# Recognition of an Anticodon-Binding Domain Protein by an Antibody Fv

The target is an anticodon-binding domain-containing protein from Methylobacterium; the sequence shown may be one domain of it.

Target sequence: MDSGSRRATAALLARLKEGLAAGYDQFVIGPDEMAAAYGVGAQTEILQDLGPGWHVRYDEGDLIVSRNIPKEAAIDQVEQKLTEIVLSLG

Starting antibody, VH and VL: VH: QVQLKESGPGLVAPSQSLSITCTVSGFSLTDNDVHWVRQPPGKGLEWLGVISSFGTVNYNSALMSRLSINRDNSKSQVFLKLNSLQTDDTAIYYCARGNFFLPYELDYWGQGTLVTVSA VL: DIQMTQSPASLSASVGETVTITCRASENIHYNLAWYQHKQGKSPQLLVYNADRLAEGVPSRFSGSGSGTQFSLKINSLQPEDFGSYYCQHATRRRITFGGGTKLEIK

Computed backbone of the complex, before any changes:
Amino acid sequence: MDSGSRRATAALLARLKEGLAAGYDQFVIGPDEMAAAYGVGAQTEILQDLGPGWHVRYDEGDLIVSRNIPKEAAIDQVEQKLTEIVLSLG
Amino acid sequence: QVQLKESGPGLVAPSQSLSITCTVSGFSLTDNDVHWVRQPPGKGLEWLGVISSFGTVNYNSALMSRLSINRDNSKSQVFLKLNSLQTDDTAIYYCARGNFFLPYELDYWGQGTLVTVSA
Amino acid sequence: DIQMTQSPASLSASVGETVTITCRASENIHYNLAWYQHKQGKSPQLLVYNADRLAEGVPSRFSGSGSGTQFSLKINSLQPEDFGSYYCQHATRRRITFGGGTKLEIK
């Protein structure tokens, strides 16, 4: 993945982390965000990044991403992946 | 402080075009989607379309042949144009912000601007 | 397209009563449903998102429930400021569908 895609993925994960902290447990990710972060195959790649405590489904071309694990665990998972990506950029 | 404000023509004749400007403050158009919604007199809310934070536009399918939505990020403005006006296009027109985390939650709305389509 | 059917279309109630408004989706929309309040001469205001979560600043006498195709908005102990119209909403980032609305009037 190039650094532009890695930065877009970091922005997406930061948004999810901020949303989880604010009490949201479901997120909508549109085609433009998916193309910027992951390109083709985005559903599979986001599940790999988030891990087994997440559910992902399509709704008319959007991905709907929901946590199935406690809020604190979800934040930790997202933070860990976000940290990995930020370190790889730098 | 998040604010949206619509500015429109008030009275427009049939067959002409409607142009409304939504001026936003307190957020960037590159962070949030902006939606257009109208309410005809005595009727319910009708969604018209959206311009996403990425600039992608989607329209209500019933109106898409007559609608266009554009924006100017540097001026913090979103534009609605509706062509070939008919009297049943008379409505209060709103712009509304999609929430940053759940973009289809319309968390802030403008005050609305009444547009009357009359001969 | 998904159809959102609200009932009742209008409702009369007294201050202090409890009312329930319902919304039915033509297909499974999981928890992707919001409720808005719209008073005459004012902008619509978000009340509930994700079917049962109160928006910031919304009084706790409001509550949402349901999932799938059947959803309800309940208003306990009606106050004078609660009279107006209510709309349910389903959306994706590409499309929003509102219910037909429920007008809540003072009896």
């Amino acid at each position: 993945m190039d650094s532009g895609s890695r930065r877009a993925t970091a922005a997406l994960l930061a948004r999810l982390k901020e949303g989880l902290a604010a009490g949201y447990d479901q997120f909508v990710i549109g085609p433009d965000e998916m193309a910027a972060a992951y390109g083709v195959g985005a559903q599979t790649e986001i599940l790999q990044d988030l891990g087994p405590g997440w559910h992902v489904r399509y709704d008319e071309g959007d991905l709907i991403v929901s946590r199935n694990i406690p809020k604190e665990a979800a934040i930790d998972q997202v933070e860990q992946k976000l940290t990995e990506i930020v370190l790889s950029l730098g | 402080q998040v604010q949206l404000k619509e500015s429109g023509p008030g009275l427009v004749a049939p067959s002409q075009s409607l142009s409304i400007t939504c001026t936003v403050s307190g957020f960037s158009l590159t962070d949030n989607d902006v939606h257009w919604v109208r309410q005809p007199p005595g009727k319910g809310l009708e969604w018209l379309g959206v311009i996403s934070s990425f600039g992608t536009v989607n329209y209500n399918s019933a109106l898409m042949s007559r609608l266009s939505i554009n924006r100017d990020n540097s001026k913090s403005q979103v534009f609605l144009k509706l062509n070939s006006l008919q009297t049943d296009d008379t409505a209060i027109y709103y712009c509304a912000r999609g929430n940053f985390f759940l973009p289809y939650e319309l968390d802030y709305w403008g005050q609305g601007t009444l547009v009357t389509v009359s001969a | 397209d998904i159809q959102m059917t609200q009932s009742p279309a209008s409702l009369s109630a007294s201050v202090g009563e409890t009312v329930t408004i319902t919304c039915r989706a033509s297909e499974n929309i999981h928890y992707n449903l919001a409720w808005y309040q719209h008073k005459q001469g004012k902008s619509p205001q978000l009340l509930v998102y994700n079917a049962d979560r109160l928006a910031e600043g919304v009084p706790s006498r409001f509550s949402g429930s349901g999932s799938g195709t059947q959803f309800s908005l309940k208003i306990n102990s009606l106050q004078p400021e609660d009279f107006g119209s209510y709309y349910c909403q389903h959306a994706t980032r590409r499309r929003i569908t509102f219910g037909g609305g429920t007008k809540l009037e003072i009896k």

Residues are numbered sequentially along each chain as shown. Both the structures and the effects on affinity described here are computed predictions made at the binding interface, not measurements.

## 1. VH F100L and E105D, VL R53L

The first design combines three mutations: F100L and E105D in CDR-H3, and R53L in CDR-L2. Together they are expected to reduce affinity, so the parent sequence stays as it is. In the parent, VH F100 packs against target R15, VL R53 forms a salt bridge with target D25, and VH E105 only grazes target Y24. The model of the new design does not settle on a reliable binding pose, so its replacement contacts cannot be read. One likely factor is charge: leucine at VL 53 cannot pair with an acidic residue as arginine does. The three effects remain unseparated.

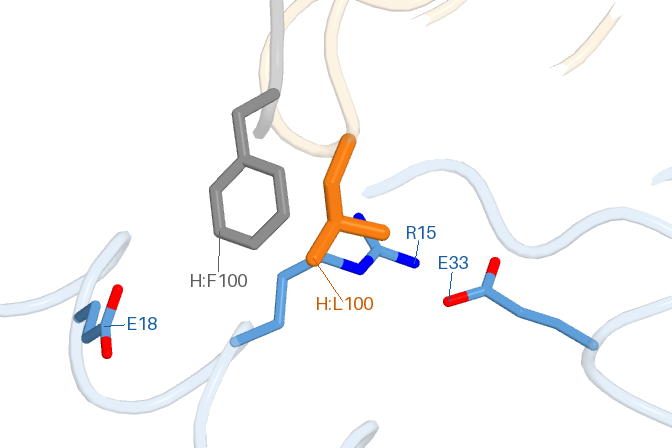
VH F100L, with the new side chain (orange) laid onto the earlier pose beside the old one (gray), near target residues R15, E18 and E33 (blue). In every panel, a dashed line is a polar contact in that particular model; the text goes by what most predictions agree on, which may be fewer bonds.

## 2. VH F100K and Y104H, VL N32M

This design mutates two CDR-H3 positions, F100K and Y104H, and one in CDR-L1, N32M. It is expected to enhance affinity by a large margin and becomes the new parent sequence. VH F100 packed on target R15; K100 instead forms a salt bridge with target E18, while its backbone hydrogen-bonds to R15. VH Y104 packed on target V28, whereas H104 hydrogen-bonds to target D62. VL N32 made only a marginal contact with target D59, but M32 packs on Q26 and I64 of the target. Some light-chain contacts with D62 and E60 disappear in exchange. A positive charge facing E18 is a plausible contributor, though the credit belongs to the three mutations jointly.

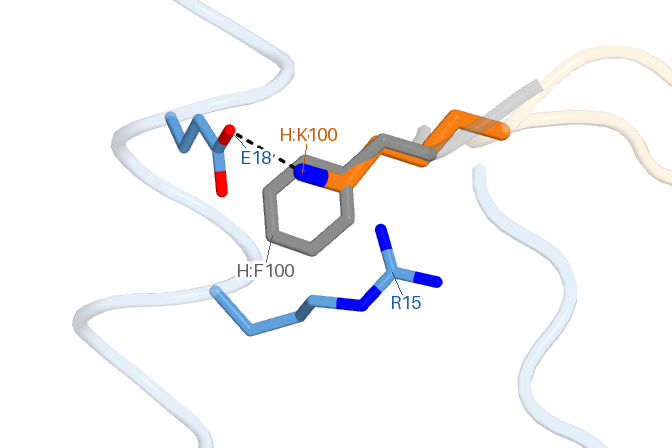
VH F100K beside target residues R15 and E18.

## 3. VH F101V

Here a single CDR-H3 mutation, F101V, is tested. It is expected to reduce affinity severely, and the parent sequence is kept. VH F101 sits among target residues E18, G19, Y24 and F27, and its backbone shares a hydrogen bond with the backbone of V28. With valine, no dependable pose emerges, so the fate of each contact is unknown. Valine is smaller and has no aromatic ring, which probably leaves this part of the target poorly filled. Because nothing else changes, the loss can be assigned to this position.

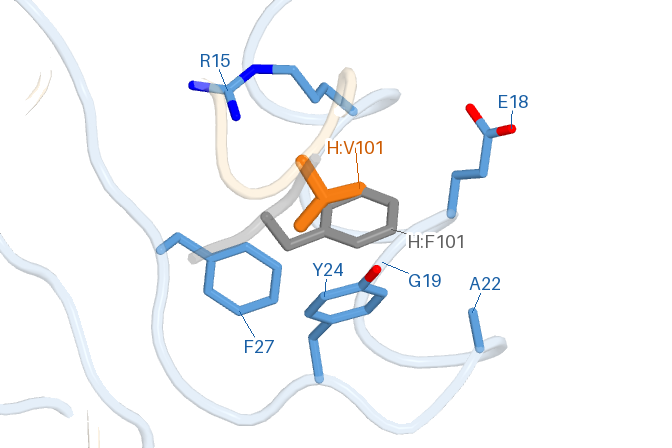
VH F101V among target residues R15, E18, G19, A22, Y24 and F27.

## 4. VH S52W and V57T, VL H30N

Two CDR-H2 mutations, S52W and V57T, are joined by H30N in CDR-L1. A large drop in affinity is predicted, and none of the three is carried forward. In the parent sequence, VH S52 hydrogen-bonds to target D32, VL H30 both packs on and hydrogen-bonds to target R57, and VH V57 has no lasting contact with the target. The new pose is too uncertain to interpret. Tryptophan is far bulkier than serine and may not fit beside D32, but the design cannot show which mutation does the damage.

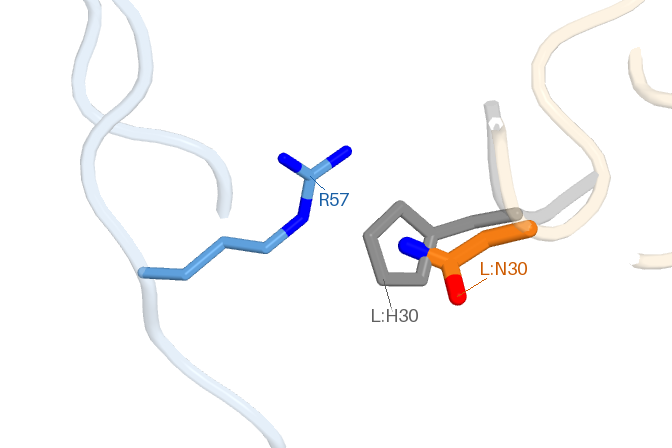
VL H30N, laid onto the earlier pose, beside target residue R57.

## 5. VH F54L and T56V, VL R94Q

This design carries F54L and T56V in CDR-H2 and R94Q in CDR-L3. It is expected to reduce affinity greatly, leaving the parent sequence unchanged. Before mutation, VH F54 packs on target D32, E33 and A36; VH T56 packs on and hydrogen-bonds to D32; and VL R94 forms salt bridges with D32 and D62. Again the prediction offers no trustworthy pose for the mutant. All three residues touch D32, and the replacements offer it less: valine's side chain cannot hydrogen-bond, and glutamine carries no charge. That may explain the fall, without separating the three.

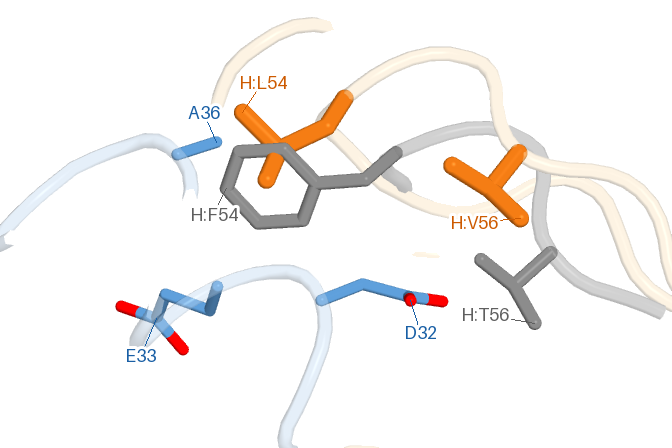
VH F54L and T56V near target residues D32, E33 and A36.

## 6. VH T56S, VL T92K

T56S in CDR-H2 is paired with T92K in CDR-L3. The pair is expected to enhance affinity, and both mutations enter the parent sequence. At VH 56, serine reproduces what threonine did, packing on and hydrogen-bonding to target D32. At VL 92 the contact changes character: threonine hydrogen-bonded to target R57, while lysine packs on target D59 and forms a salt bridge with it. The new pairing of opposite charges is the likelier source of the gain, although neither mutation is tested alone.

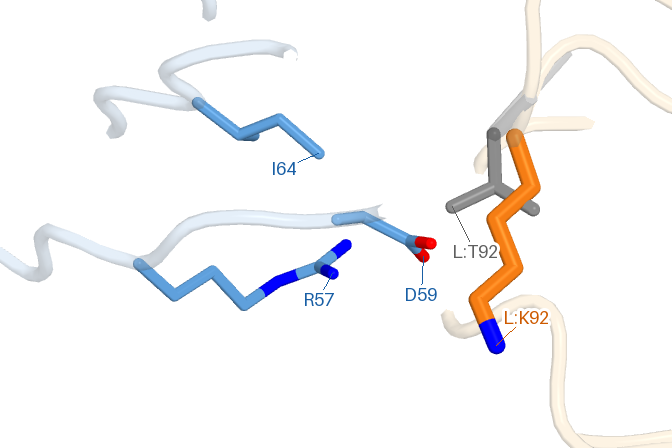
VL T92K near target residues R57, D59 and I64.

## 7. VH F54Q and L102N

Two heavy-chain mutations are made, F54Q in CDR-H2 and L102N in CDR-H3. The predicted loss of affinity is large, and the parent sequence stands. VH F54 packs on target D32, E33, A36 and A37; Q54 keeps only D32. VH L102 packs on target Y24 and Q26, whereas N102 shifts to V28. VL H30 gains a hydrogen bond to target R57, evidently without making up the difference. Both mutations replace a hydrophobic side chain with a polar one, which probably weakens packing, but their shares of the loss are unknown.

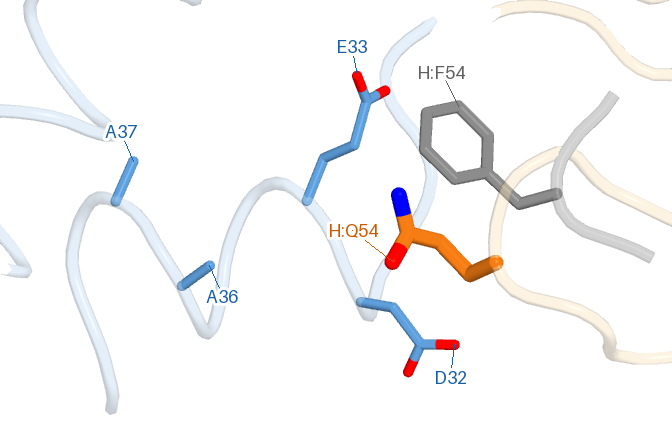
VH F54Q near target residues D32, E33, A36 and A37.

## 8. VL Y31N

One CDR-L1 mutation, Y31N, is made. It is expected to enhance affinity and is carried forward. VL Y31 packs on target Q26; N31 hydrogen-bonds to it instead. Elsewhere, VL H30 gains a hydrogen bond to target R57. Asparagine and glutamine both have polar amide side chains, so a hydrogen bond may suit Q26 better than contact with a tyrosine ring. As the only mutation, Y31N accounts for the gain.

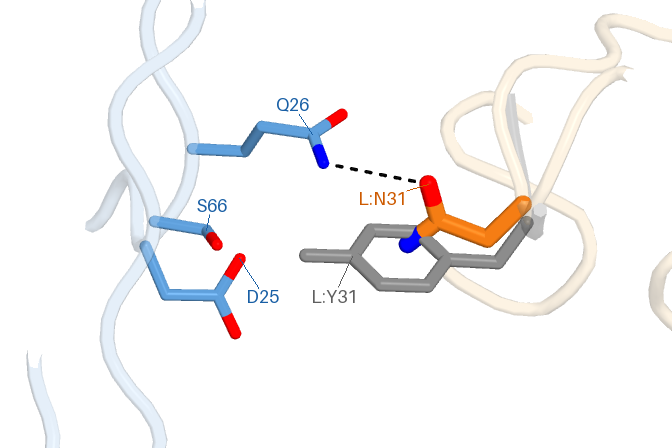
VL Y31N near target residues D25, Q26 and S66.

## 9. VH F101Y and L102V, VL H30L

This design brings together F101Y and L102V in CDR-H3 and H30L in CDR-L1. As a set, they are expected to reduce affinity, and the parent sequence is retained. VH Y101 keeps the packing of F101 on target E18, G19, Y24 and F27 and adds R15, but its backbone now bonds to R15 rather than V28. VH V102 keeps Y24 and loses Q26. VL L30 still packs on target R57 but no longer hydrogen-bonds to it. VH S52 and F54 also lose contacts with the target. The shorter valine and the nonpolar leucine plausibly cost contacts, though the mutations cannot be ranked.

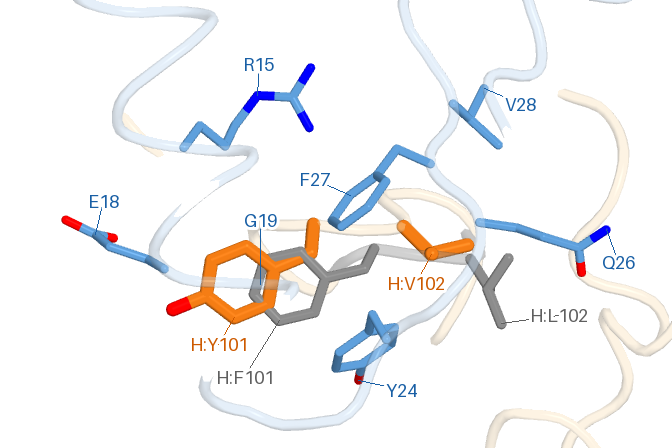
VH F101Y and L102V near target residues R15, E18, G19, Y24, Q26, F27 and V28.

## 10. VL M32P

M32P, in CDR-L1, is the sole mutation. It is expected to reduce affinity sharply, so methionine stays. VL M32 packs on target I64, while P32 merely brushes Q26. The disturbance spreads: VH H104 loses its hydrogen bond to target D62, VL N31 loses its own to Q26, and VL K92 gives up packing on D59 while engaging E60. Proline is shorter than methionine and probably cannot fill the space against I64.

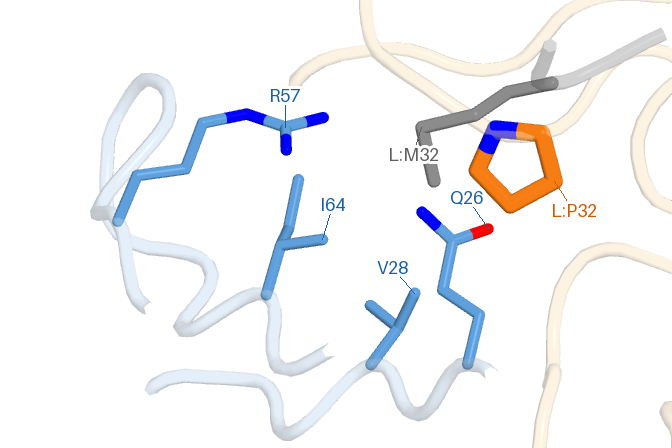
VL M32P near target residues Q26, V28, R57 and I64.

## 11. VH L102W

The mutation here is L102W in CDR-H3. Predicted affinity is essentially unchanged, and the parent sequence keeps leucine. VH L102 packs on target Y24 and Q26; W102 gives up Y24 but covers Q26, F27, V28 and I64. VH K100 and F101 gain packing at R15, and K100 also at E18. In return, VH S52 loses its hydrogen bond to D32, and F54 loses A36 and A37. The larger aromatic side chain reaches more of the target, but the losses in CDR-H2 may offset that benefit.

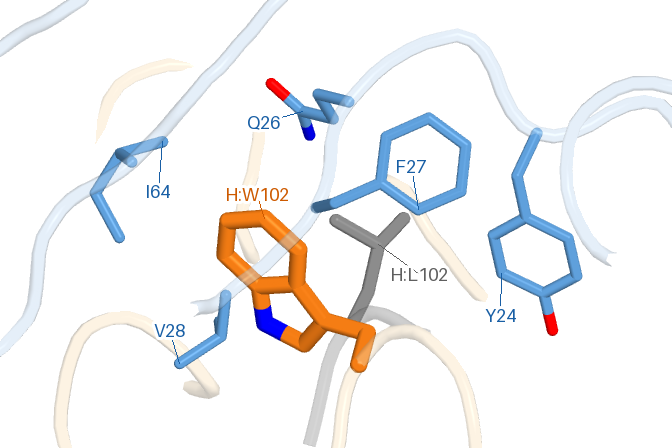
VH L102W near target residues Y24, Q26, F27, V28 and I64.

## 12. VL R93S

R93S, in CDR-L3, is tested alone. It is expected to enhance affinity and joins the parent sequence. The result is surprising on its face: VL R93 forms salt bridges with target D59 and E60, while S93 only packs on and hydrogen-bonds to E60. The heavy chain shifts just as it does with VH L102W, gaining packing at R15 and E18 and losing contacts from S52 and F54, yet that design shows no gain. The contacts therefore do not explain the improvement.

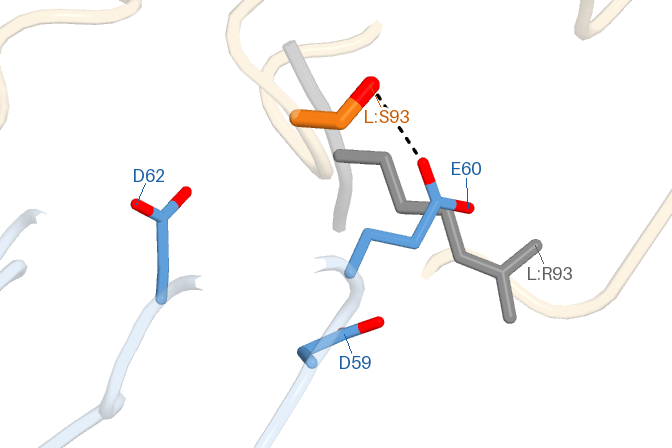
VL R93S near target residues D59, E60 and D62.

## 13. VH P103A, VL R94N

P103A in CDR-H3 is combined with R94N in CDR-L3. A large loss of affinity is expected, and neither mutation is kept. VH A103 still packs on target V28, as P103 does. VL R94, by contrast, packs on target P31 and forms a salt bridge with D62, and N94 has no stable contact at all. VH L102 also loses Q26 and F27, and VL S93 loses its packing on E60. Losing the positive charge opposite D62 is the more visible change, but a contribution from P103A cannot be excluded.

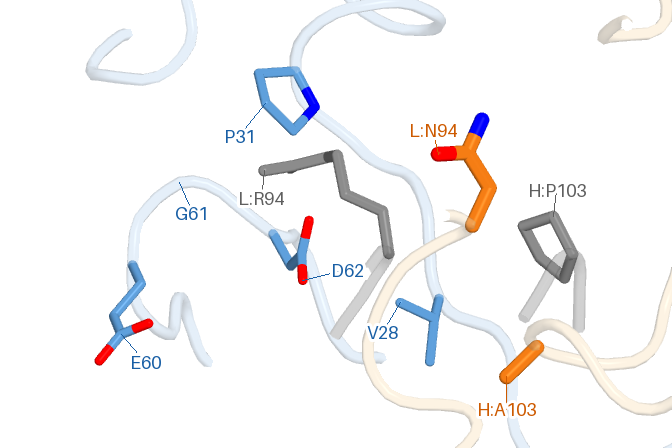
VL R94N and VH P103A near target residues V28, P31, E60, G61 and D62.

## 14. VL S93T

This design changes CDR-L3 through S93T. It is expected to leave affinity about where it was, and the parent sequence retains serine. VL S93 packs on and hydrogen-bonds to target E60; T93 keeps the packing without the hydrogen bond. VH H104 also loses its packing on V28. Serine and threonine are both small and carry a hydroxyl group, which may be why the exchange matters so little.

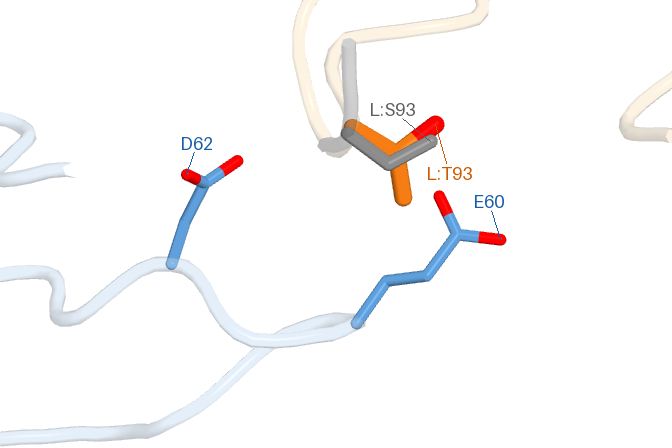
VL S93T near target residues E60 and D62.

## 15. VH F54H, F101M and H104N

Three heavy-chain mutations are combined: F54H in CDR-H2, with F101M and H104N in CDR-H3. The combination is expected to reduce affinity and is not adopted. VH M101 preserves every listed contact of F101, including the backbone bond with target V28. VH H54 keeps D32 but loses E33, and N104 loses both the packing on V28 and the hydrogen bond to D62. Asparagine is smaller than histidine and may fall short of these residues. Even so, the mutations cannot be judged separately.

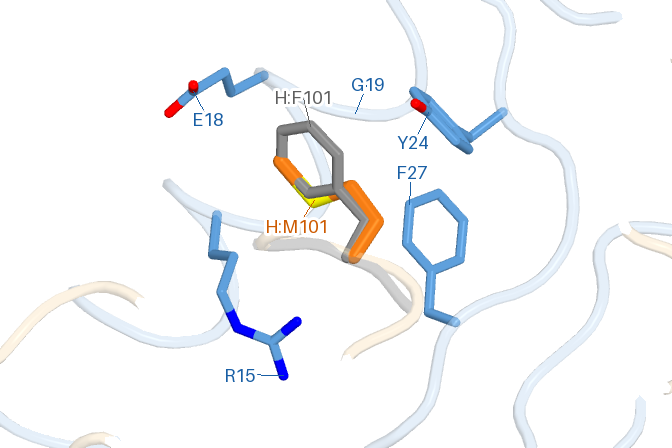
VH F101M among target residues R15, E18, G19, Y24 and F27.

## 16. VH F101L

F101L in CDR-H3 is now examined by itself. Affinity is expected to fall steeply, and phenylalanine remains. VH L101 still packs on target R15, G19, Y24 and F27 and keeps the backbone bond with V28, but it loses E18. Nearby, VH K100 loses its packing on E18, L102 loses Q26, and H104 loses V28. Leucine is hydrophobic but not aromatic, so hydrophobicity alone is probably not enough here.

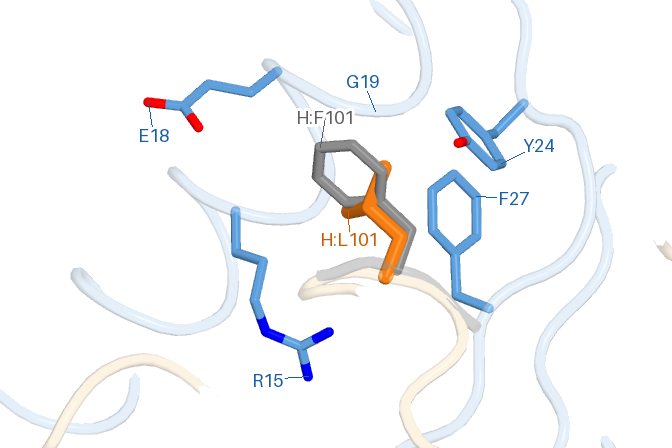
VH F101L among target residues R15, E18, G19, Y24 and F27.

## 17. VH S52L, F101Y and L102R

S52L in CDR-H2 accompanies F101Y and L102R in CDR-H3. This design is expected to reduce affinity strongly, and the parent sequence is unchanged. VH 52 makes only a slight contact with target D32 both before and after. VH Y101 gains a hydrogen bond to E18 but loses its packing on R15. VH R102 retains Y24 and Q26 but loses F27, and K100 no longer packs on E18. A charged side chain is probably a poor substitute for leucine beside F27, though the result belongs to all three mutations.

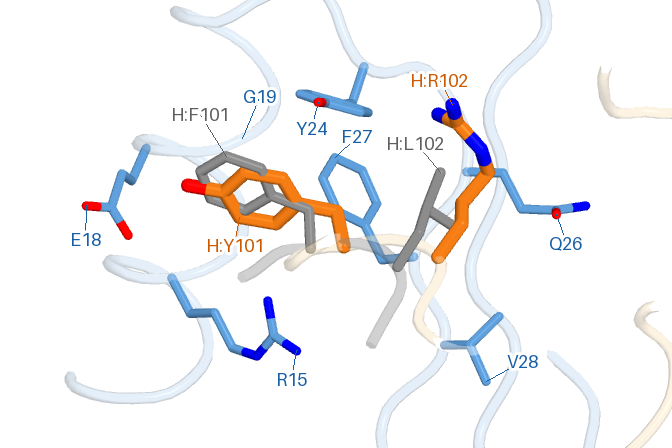
VH F101Y and L102R near target residues R15, E18, G19, Y24, Q26, F27 and V28.

## 18. VL K92H

The mutation is K92H in CDR-L3. No real change in affinity is expected, and lysine is retained. VL K92 packs on target D59 and forms a salt bridge with it; H92 gives up the salt bridge but packs on both D59 and E60. VH L102 loses Q26 and F27, and VL M32 loses I64. The added packing on E60 may compensate for what is lost.

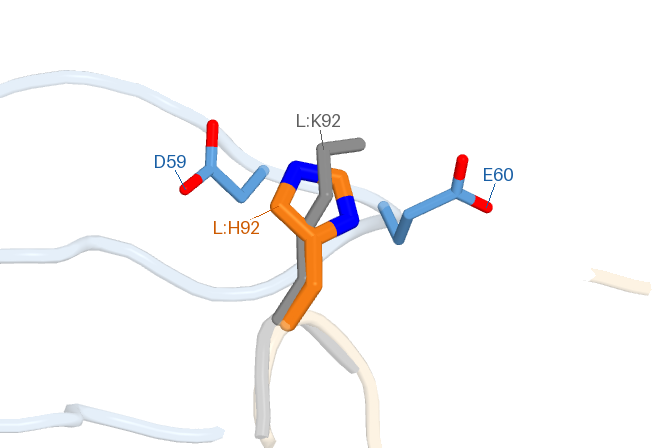
VL K92H near target residues D59 and E60.

## The Best Design

The best design is the parent sequence that emerges with VL R93S. Relative to the starting antibody it carries T56S, F100K and Y104H in VH, and Y31N, N32M, T92K and R93S in VL. Its predicted affinity is far higher than that of the start.

Best design, VH and VL: VH: QVQLKESGPGLVAPSQSLSITCTVSGFSLTDNDVHWVRQPPGKGLEWLGVISSFGSVNYNSALMSRLSINRDNSKSQVFLKLNSLQTDDTAIYYCARGNKFLPHELDYWGQGTLVTVSA VL: DIQMTQSPASLSASVGETVTITCRASENIHNMLAWYQHKQGKSPQLLVYNADRLAEGVPSRFSGSGSGTQFSLKINSLQPEDFGSYYCQHAKSRRITFGGGTKLEIK

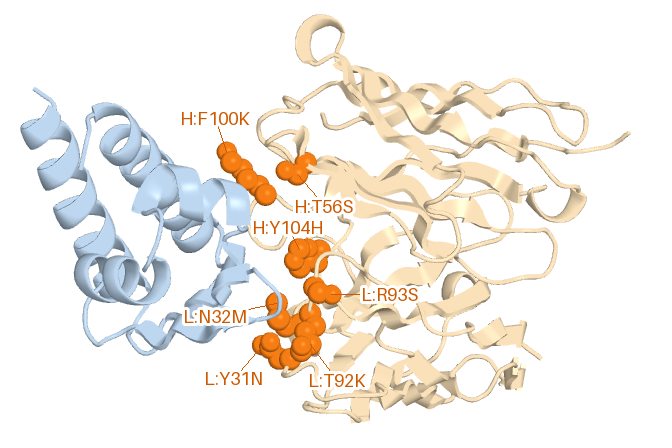
The whole complex, with the target in pale blue, the antibody in pale orange, and the side chains that differ from the start as orange spheres.

## What This Target Wants from a Binder

The predictions favor a hydrophobic, aromatic anchor in CDR-H3, surrounded by polar and positively charged side chains that answer the target's acidic residues.

The anchor is VH F101, set among R15, E18, G19, Y24 and F27. Valine and leucine each fail there on their own; methionine and tyrosine appear only in losing combinations, so they are disfavored less certainly. Next to it, VH 102 favors a hydrophobic side chain: leucine and tryptophan perform alike, while asparagine, arginine and the shorter valine occur only in designs that lose affinity. In CDR-H2, phenylalanine at VH 54 packs on D32 and E33, and every design that replaces it does worse, always with other mutations present. VH 56 favors a small hydroxyl side chain that can hydrogen-bond to D32.

Positive charge looks useful at VH 100, facing E18, and at VL 94, facing D62, although both lessons come from combined mutations. The same doubt applies to VL R53 opposite D25. At VL 92, lysine suits D59, but histidine is predicted to do as well. More charge is not always better: at VL 93, serine outperforms arginine, and threonine matches serine.

In CDR-L1, asparagine at VL 31 suits Q26 better than tyrosine, and methionine at VL 32 reaches I64 where proline does not. Histidine is the favored choice at VL 30, beside R57, and at VH 104, near V28 and D62, again on evidence from combinations.

The changes to avoid are therefore trimming the aromatic anchor, placing polar or charged groups at VH 102, and neutralizing VL R94.